A nanobody against a DUF4268 domain-containing protein

The target was a DUF4268 domain-containing protein from Verrucomicrobiota.

Target sequence: MKKVFPLVSERHKPARLVEQIKGEVKKYLKRERNKSLPDDHDYWGFNCRLGQESGSAKVCHEKEIGKSLDHALAEGWKAIYLEILVEPRKRRSK

Starting nanobody, numbered sequentially rather than by an antibody scheme: QVQLVESGGGLVQAGDSLRLSCAASGRTSSYGTMGWFRQALGKEREFVAVILIRLGLAYYTDSVKGRFTISRDNAKNTVYLQMNSLKPEDTAVYYCARGNSDTVSFDNPDDEYNYWGQGTQVTVSS

The predicted pose of the binder on its target:
């Protein structure tokens, strides 16, 4: 997923839009985690980046996306770029 | 319930300009996304340019930045793609797309763009 979400809307306040983005991310991660895995892989991992635009986006963990969206709201960002790249991963044997 | 009609395609030479138009009809809102994807022969459909109808913010794929300009006329429910300094690599069928969300998707258009035109051919000869 590579998307820009505006935080400006005639229909919704920015805080409402942030909550909608959180819901969309949660559904996306759940959908991708439930997809069939390639052979020799144990789970779906995610490489996430978030920022005001794609060129300035920073790595973040998928569990921290919600906090980062709250920060964007508090800082008055006009839009959020969110990148979530899905990759198959293996659990390490111990 | 939204119909998209593209126009302005054609055969041109490298370095020429073309202007594509996409008129939306039917039940449309004052917000959402509208823009252009293209598909060259034997390749996947790729993002070209999109504009947020309400905000007027535009987004471009890297290969067209500085050459292509997307614009809107909200009174006519029409978007335009001005294509300058055309290259043979720009040869493709250009599809107009419209989504009902202000979200811009660069890599999964079927999730965000609900309405598509039939396409217009742009051919750039060297």
């Amino acid at each position: 997923m590579k998307k820009v979400f505006p935080l400006v809307s005639e229909r919704h306040k920015p805080a409402r839009l942030v909550e909608q983005i959180k819901g969309e991310v949660k559904k996306y991660l759940k959908r991708e985690r439930n997809k069939s895995l390639p052979d020799d892989h144990d789970y779906w991992g995610f490489n996430c980046r978030l920022g005001q635009e794609s060129g300035s986006a920073k790595v973040c963990h998928e569990k921290e996306i919600g906090k980062s969206l709250d920060h964007a709201l508090a800082e008055g960002w006009k839009a959020i770029y969110l990148e979530i790249l899905v990759e198959p991963r293996k659990r390490r044997s111990k | 319930q939204v119909q998209l009609v593209e126009s302005g395609g054609g055969l041109v030479q490298a370095g020429d300009s073309l202007r594509l138009s996409c008129a939306a009809s039917g039940r449309t809102s004052s917000y959402g996304t509208m823009g252009w994807f293209r598909q060259a022969l034997g390749k996947e459909r790729e993002f070209v340019a999109v504009i947020l109808i309400r905000l007027g913010l535009a987004y471009y794929t890297d290969s067209v930045k500085g050459r292509f300009t997307i614009s809107r006329d909200n009174a006519k429910n029409t978007v335009y793609l001005q294509m300058n300094s055309l290259k043979p690599e720009d040869t493709a069928v250009y599809y107009c797309a419209r989504g009902n969300s202000d979200t811009v998707s660069f890599d999964n258009p079927d999730d965000e763009y609900n309405y598509w035109g039939q396409g217009t051919q742009v051919t750039v000869s060297s």

All structures and statements about binding here come from computation, and none from experiment.

The first mutant carried V104D in CDR3, where the valine formed a backbone-to-backbone hydrogen bond with target V4. It was predicted to bind much more weakly than the starting design, which remained the incumbent. No reliable binding arrangement emerged. Aspartate retains the backbone groups, so the likely problem was a charge placed beside a nonpolar part of the target strand.

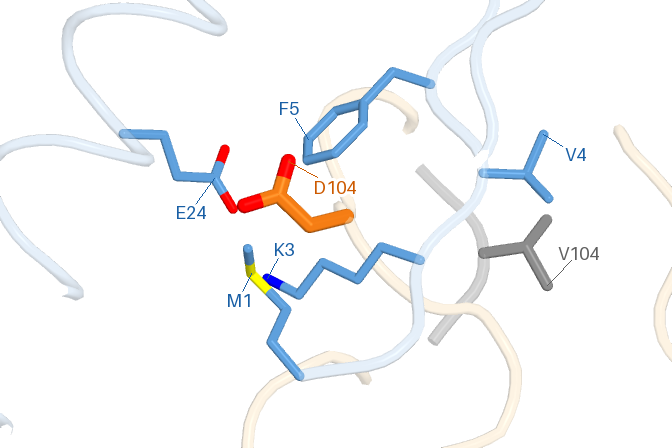
V104D laid onto the starting pose near target K3, V4 and F5, with the old side chain gray, the new one orange and target residues blue. Dashes in these pictures mark polar contacts in a single prediction; some don't hold up in repeat predictions, and the text doesn't count them.

Y31S+S105D changed a CDR1 tyrosine that hydrogen-bonded to target R11 and a CDR3 serine that lay against target K3. The pair was predicted to bind more tightly and became the incumbent. Binder S31 made no lasting contact, while D105 formed a salt bridge with target K3 and binder E112 lost its own bridge to that lysine. The new charge pairing may have helped, although neither substitution was tested alone.

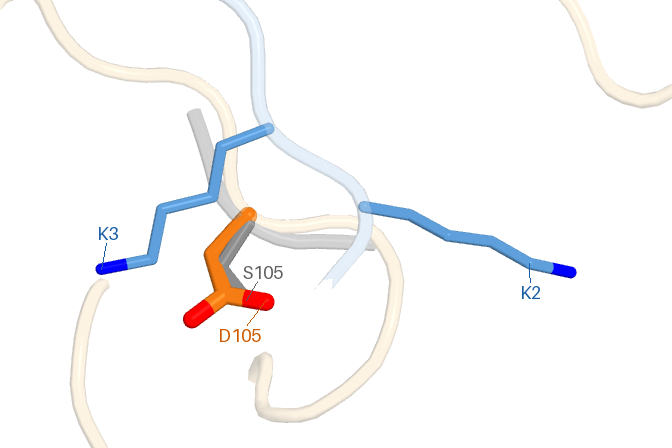
S105D beside target K2 and K3.

S30L+R54E+L55M spanned CDR1 and CDR2. Binder S30 grazed target E10, R54 formed a salt bridge with it, and L55 rested against target V8 and K78. Much weaker binding was predicted, and the mutant was discarded. The complex could not be modelled with confidence. Glutamate at 54 would face another negative charge, a plausible cause, though the other substitutions may have contributed.

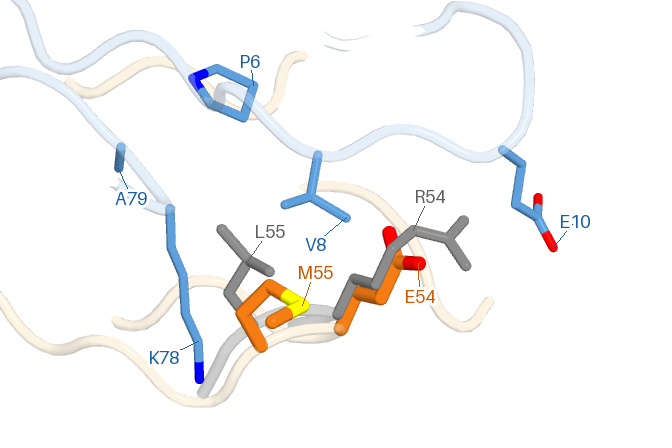
R54E and L55M laid onto the incumbent's pose near target V8, E10 and K78.

R54P altered only the arginine paired with target E10. This mutant was predicted to bind more weakly and was set aside. Proline scarcely reached E10, and binder L55 lost touch with target K78, although binder D107 gained a hydrogen bond to the backbone of target M1. Both the missing salt bridge and proline's constraint on the loop could explain the decline.

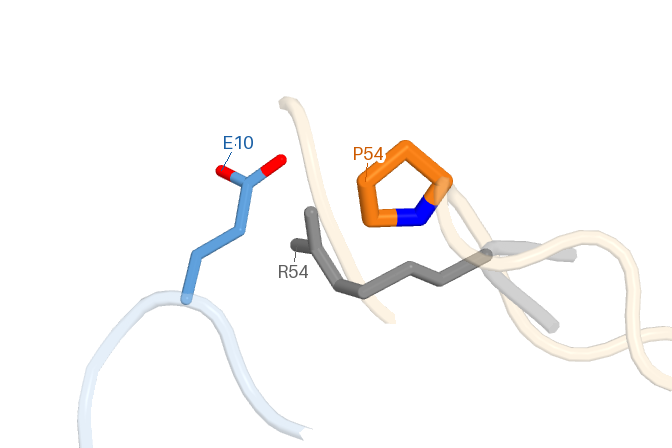
R54P beside target E10.

Y59M replaced a CDR2 tyrosine that leaned on target V4. The prediction was for weaker binding, so tyrosine stayed. Methionine still touched V4 and binder D107 gained a hydrogen bond to the target M1 backbone, but binder F106 lost contact with target K3. A flexible chain probably supported this patch less well than a broad, rigid ring.

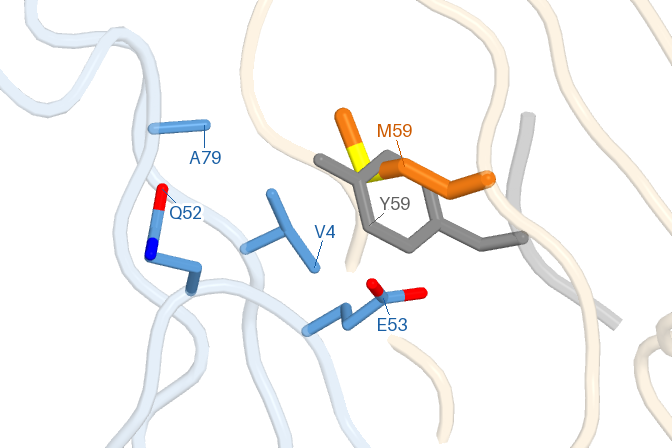
Y59M among target V4, Q52, E53 and A79.

V104S returned to the CDR3 valine, which both hydrogen-bonded to the backbone of target V4 and nestled against that residue. The mutant was predicted to bind far more weakly and was dropped. Its placement on the target was uncertain. Since neutral serine fared poorly as aspartate had, the position seemed to need nonpolar bulk, and perhaps the preference of a beta-branched residue for an extended backbone.

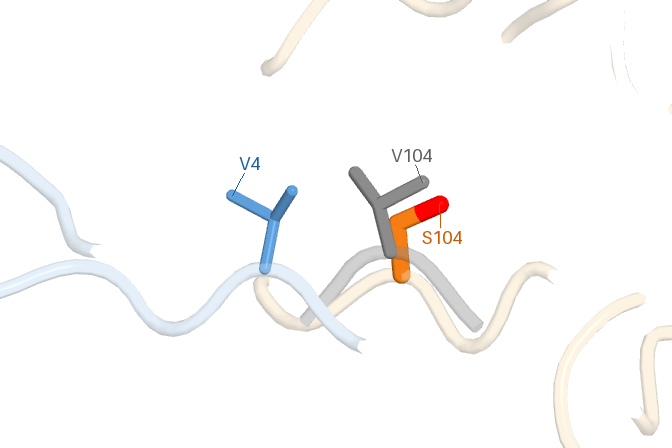
V104S beside target V4.

T103S+D105F changed the residues on either side of that valine: T103 touched target F5, and D105 was paired with target K3. Predicted binding was much weaker, leaving the incumbent in place. No dependable complex was obtained. Serine removed a methyl group near the target's aromatic ring, and phenylalanine put a bulky ring where a charge had been, so either could have been responsible.

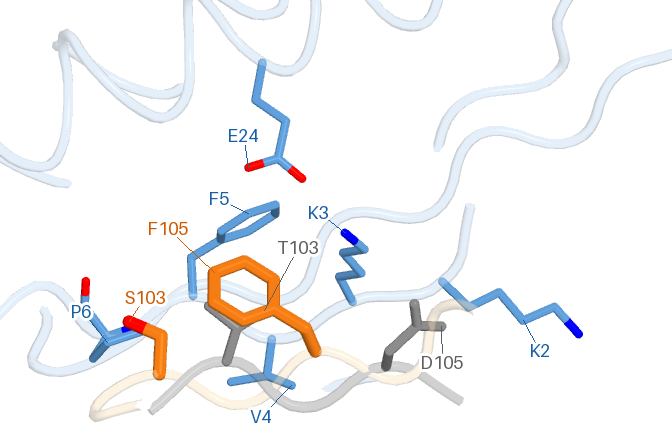
T103S and D105F laid onto the incumbent's pose near target K3 and F5.

A58G+T103I combined a CDR2 alanine that had no persistent target contact with the threonine against target F5. This mutant was predicted to bind more tightly, and both substitutions were carried forward. Binder I103 touched target K3 as well as F5, while G58 remained out of contact and D107 lost its hydrogen bond to the target K2 backbone. Isoleucine plausibly offered a better nonpolar surface to the ring and the lysine's hydrocarbon stem, but an indirect effect of the glycine could not be excluded.

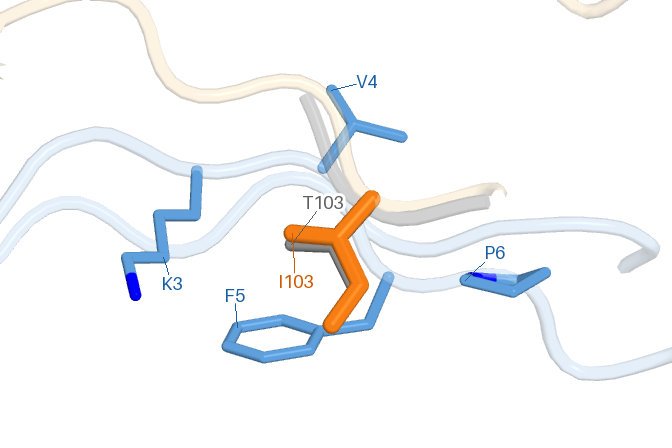
T103I beside target K3, V4, F5 and P6.

In L55I+D102V+D107I, the original binder residues touched target V8 and K78 (L55), P6 (D102) and K2 (D107). The combination was predicted to bind much more weakly and was not kept. I55 held only V8, V102 still met P6, and I107 touched M1 and K2, while binder D105 lost its salt bridge to target K3. Removing two acidic side chains near a lysine-rich strand may have cost more than the added nonpolar surface repaid.

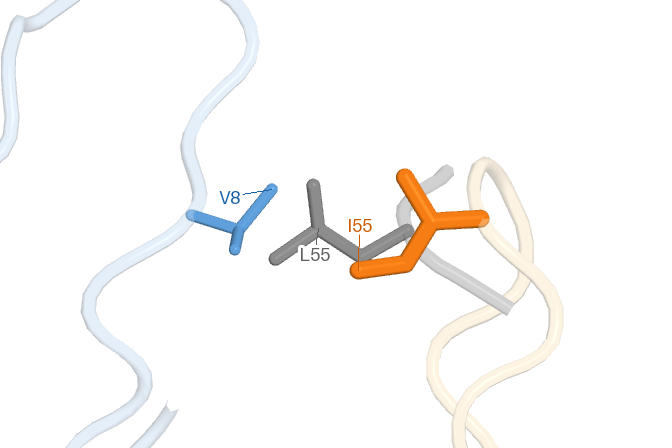
L55I beside target V8, with the old binder laid onto the new pose.

L57N+Y59M+I103D replaced a CDR2 leucine that brushed target K78 and A79, the tyrosine now touching target V4 and E53, and the isoleucine against target K3 and F5. Binding was predicted to be far weaker, and the incumbent stood. The mutant had no well-defined position on the target. Y59M had already been unfavorable alone, and an aspartate beside target F5 probably added to the penalty.

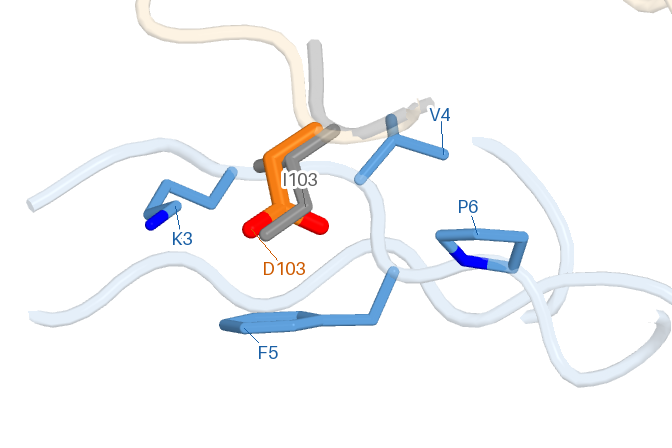
I103D beside target K3, V4, F5 and P6.

R54K+I103V+D107G shortened three binder side chains: the arginine bridged to target E10, the isoleucine on target K3 and F5, and the aspartate against target K2. This mutant was predicted to bind much more weakly and was rejected. K54 kept the salt bridge and V103 kept both partners, but G107 hardly touched K2 and binder L55 lost target K78. The loss of the side chain at 107 was a reasonable suspect, though the two conservative substitutions could also have loosened the fit.

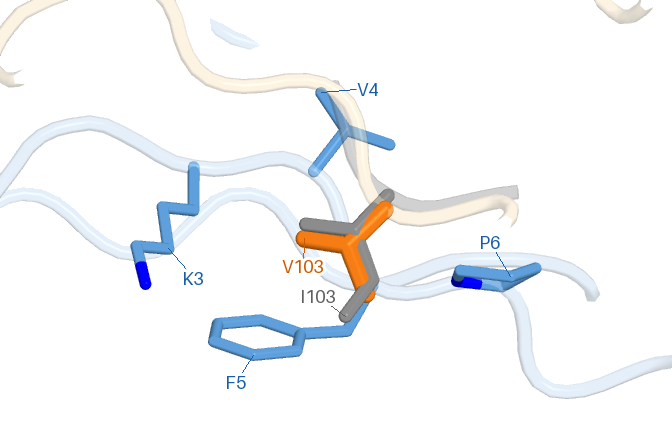
I103V beside target K3, V4, F5 and P6.

Y59L+D105Y exchanged the tyrosine against target V4 and E53 and the aspartate paired with target K3. The result was much weaker predicted binding, and neither substitution was retained. The model gave no trustworthy complex. Losing the ring at 59 and gaining one at 105 each echoed an earlier unfavorable mutant, so both may have mattered.

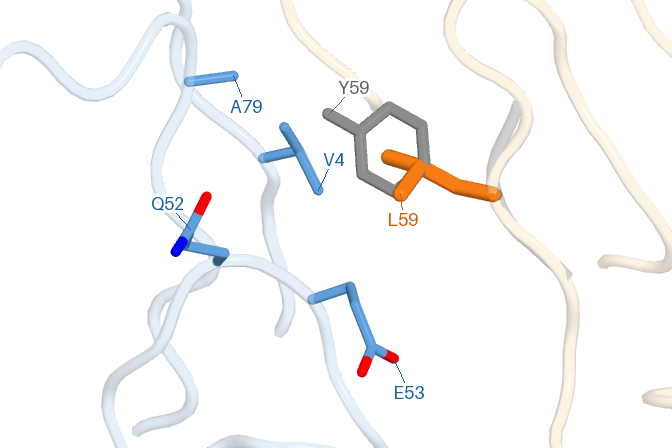
Y59L laid onto the incumbent's pose near target V4, Q52, E53 and A79.

V104I added one carbon to the CDR3 residue that lay against target V4 and bonded to its backbone. The mutant was predicted to bind more tightly and took over as the incumbent. Isoleucine preserved both interactions, and binder D107 regained its hydrogen bond to the target K2 backbone. Binder D105 lost its salt bridge to target K3, suggesting that the bridge was dispensable. Unlike aspartate and serine, isoleucine kept the branched, nonpolar character of valine and probably filled the space more completely.

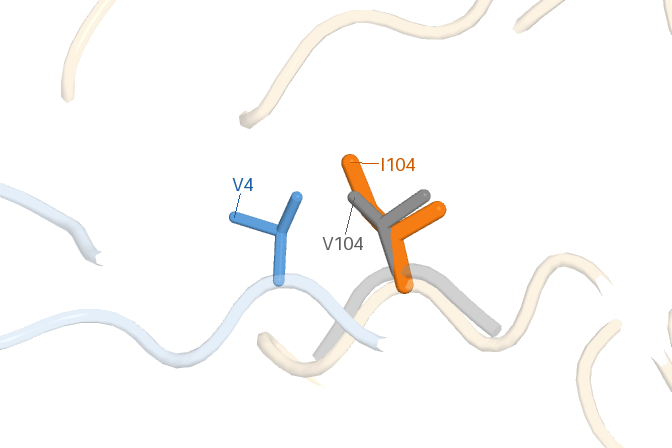
V104I beside target V4.

R54M+Y59H+D107Q involved the arginine, now against target S9 and E10, the tyrosine on target V4 and E53, and the aspartate bonded to the target K2 backbone. Far weaker binding was predicted, so the incumbent was unchanged. M54 touched target V8, S9 and E10, H59 kept only V4, and Q107 hydrogen-bonded to the backbone of M1 instead. Binder S30 gained a hydrogen bond to target E10, but framework K65 lost its links to target E53 and S54. The new contacts apparently did not offset the loss of two charges and the weakened hold around E53.

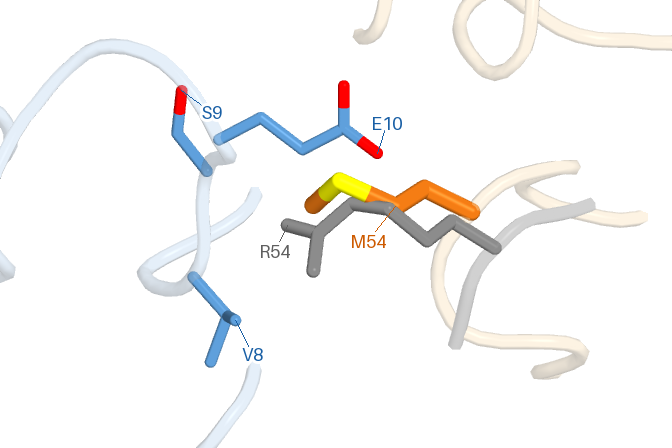
R54M beside target V8, S9 and E10.

I103Q+D105Y replaced the isoleucine against target K3 and F5 and the aspartate that still touched K3. This mutant was predicted to bind much more weakly and was abandoned. How it would sit on the target was unresolved. A polar amide probably suited F5 poorly, and an aromatic residue at 105 again accompanied a large decline, although it was never tested alone.

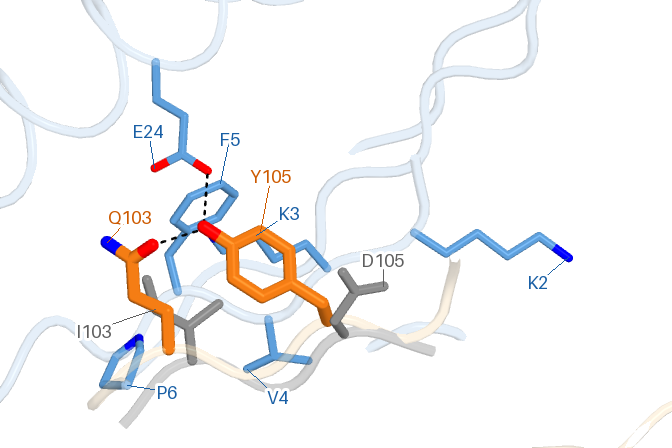
I103Q and D105Y near target K2, K3, V4 and F5.

L52I+N100K+D110E changed a CDR2 leucine in slight contact with target V4 and A79, along with two CDR3 residues that had no stable target contact. It was predicted to bind more tightly and became the incumbent. I52 remained marginal, and K100 and E110 stayed out of contact. Binder D107 gained contact with target M1, including a hydrogen bond to its backbone, whereas I103 and F106 lost target K3 and K65 lost its salt bridge to target E53. These contacts did not clearly explain the gain.

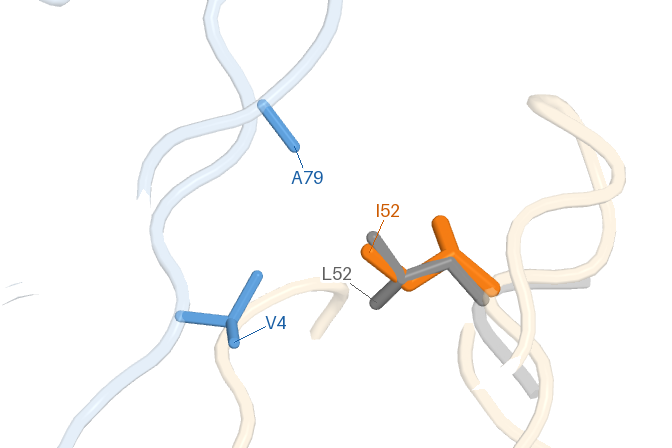
L52I beside target V4 and A79.

That mutant was the best overall and was predicted to bind much more tightly than the starting nanobody, with a confidently modelled interface. It carried Y31S+L52I+A58G+N100K+T103I+V104I+S105D+D110E.

Final sequence: QVQLVESGGGLVQAGDSLRLSCAASGRTSSSGTMGWFRQALGKEREFVAVIIIRLGLGYYTDSVKGRFTISRDNAKNTVYLQMNSLKPEDTAVYYCARGKSDIIDFDNPEDEYNYWGQGTQVTVSS

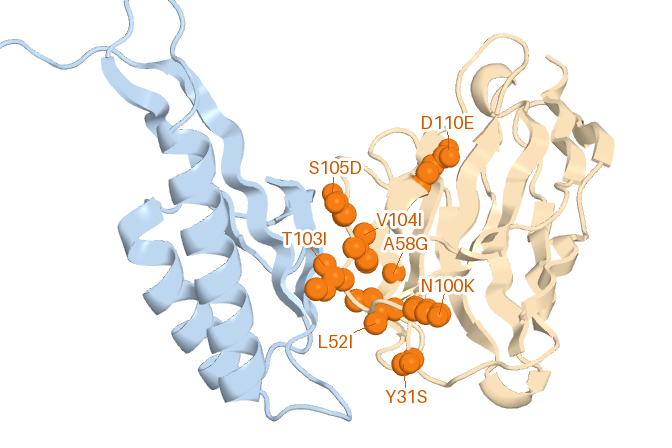
The whole final complex, with the target pale blue, the binder pale orange and side chains that differ from the start as orange spheres.

The predictions favored a binder whose CDR3 paired with the target's N-terminal strand, through backbone hydrogen bonds from I104 to target V4 and from F106 to target K2. The clearest preference was for a branched, nonpolar side chain at binder position 104, with isoleucine ahead of valine. Isoleucine also appeared to suit 103, against target F5. Binder F106, never varied, covered target K2, V4 and Y81, while the favored designs kept aspartates at 102, 105 and 107, beside target P6, K3 and the M1 and K2 pair, respectively.

In CDR2, the predictions favored arginine at 54 near target E10 and tyrosine at 59 against target V4 and E53, with leucines retained at 55 and 57 beside target K78. They argued most directly against aspartate or serine at 104, proline at 54 and methionine at 59. On the less certain evidence of combined substitutions, they also discouraged aspartate or glutamine at 103, aromatic rings at 105, a negative charge at 54 and removal of the aspartate at 107.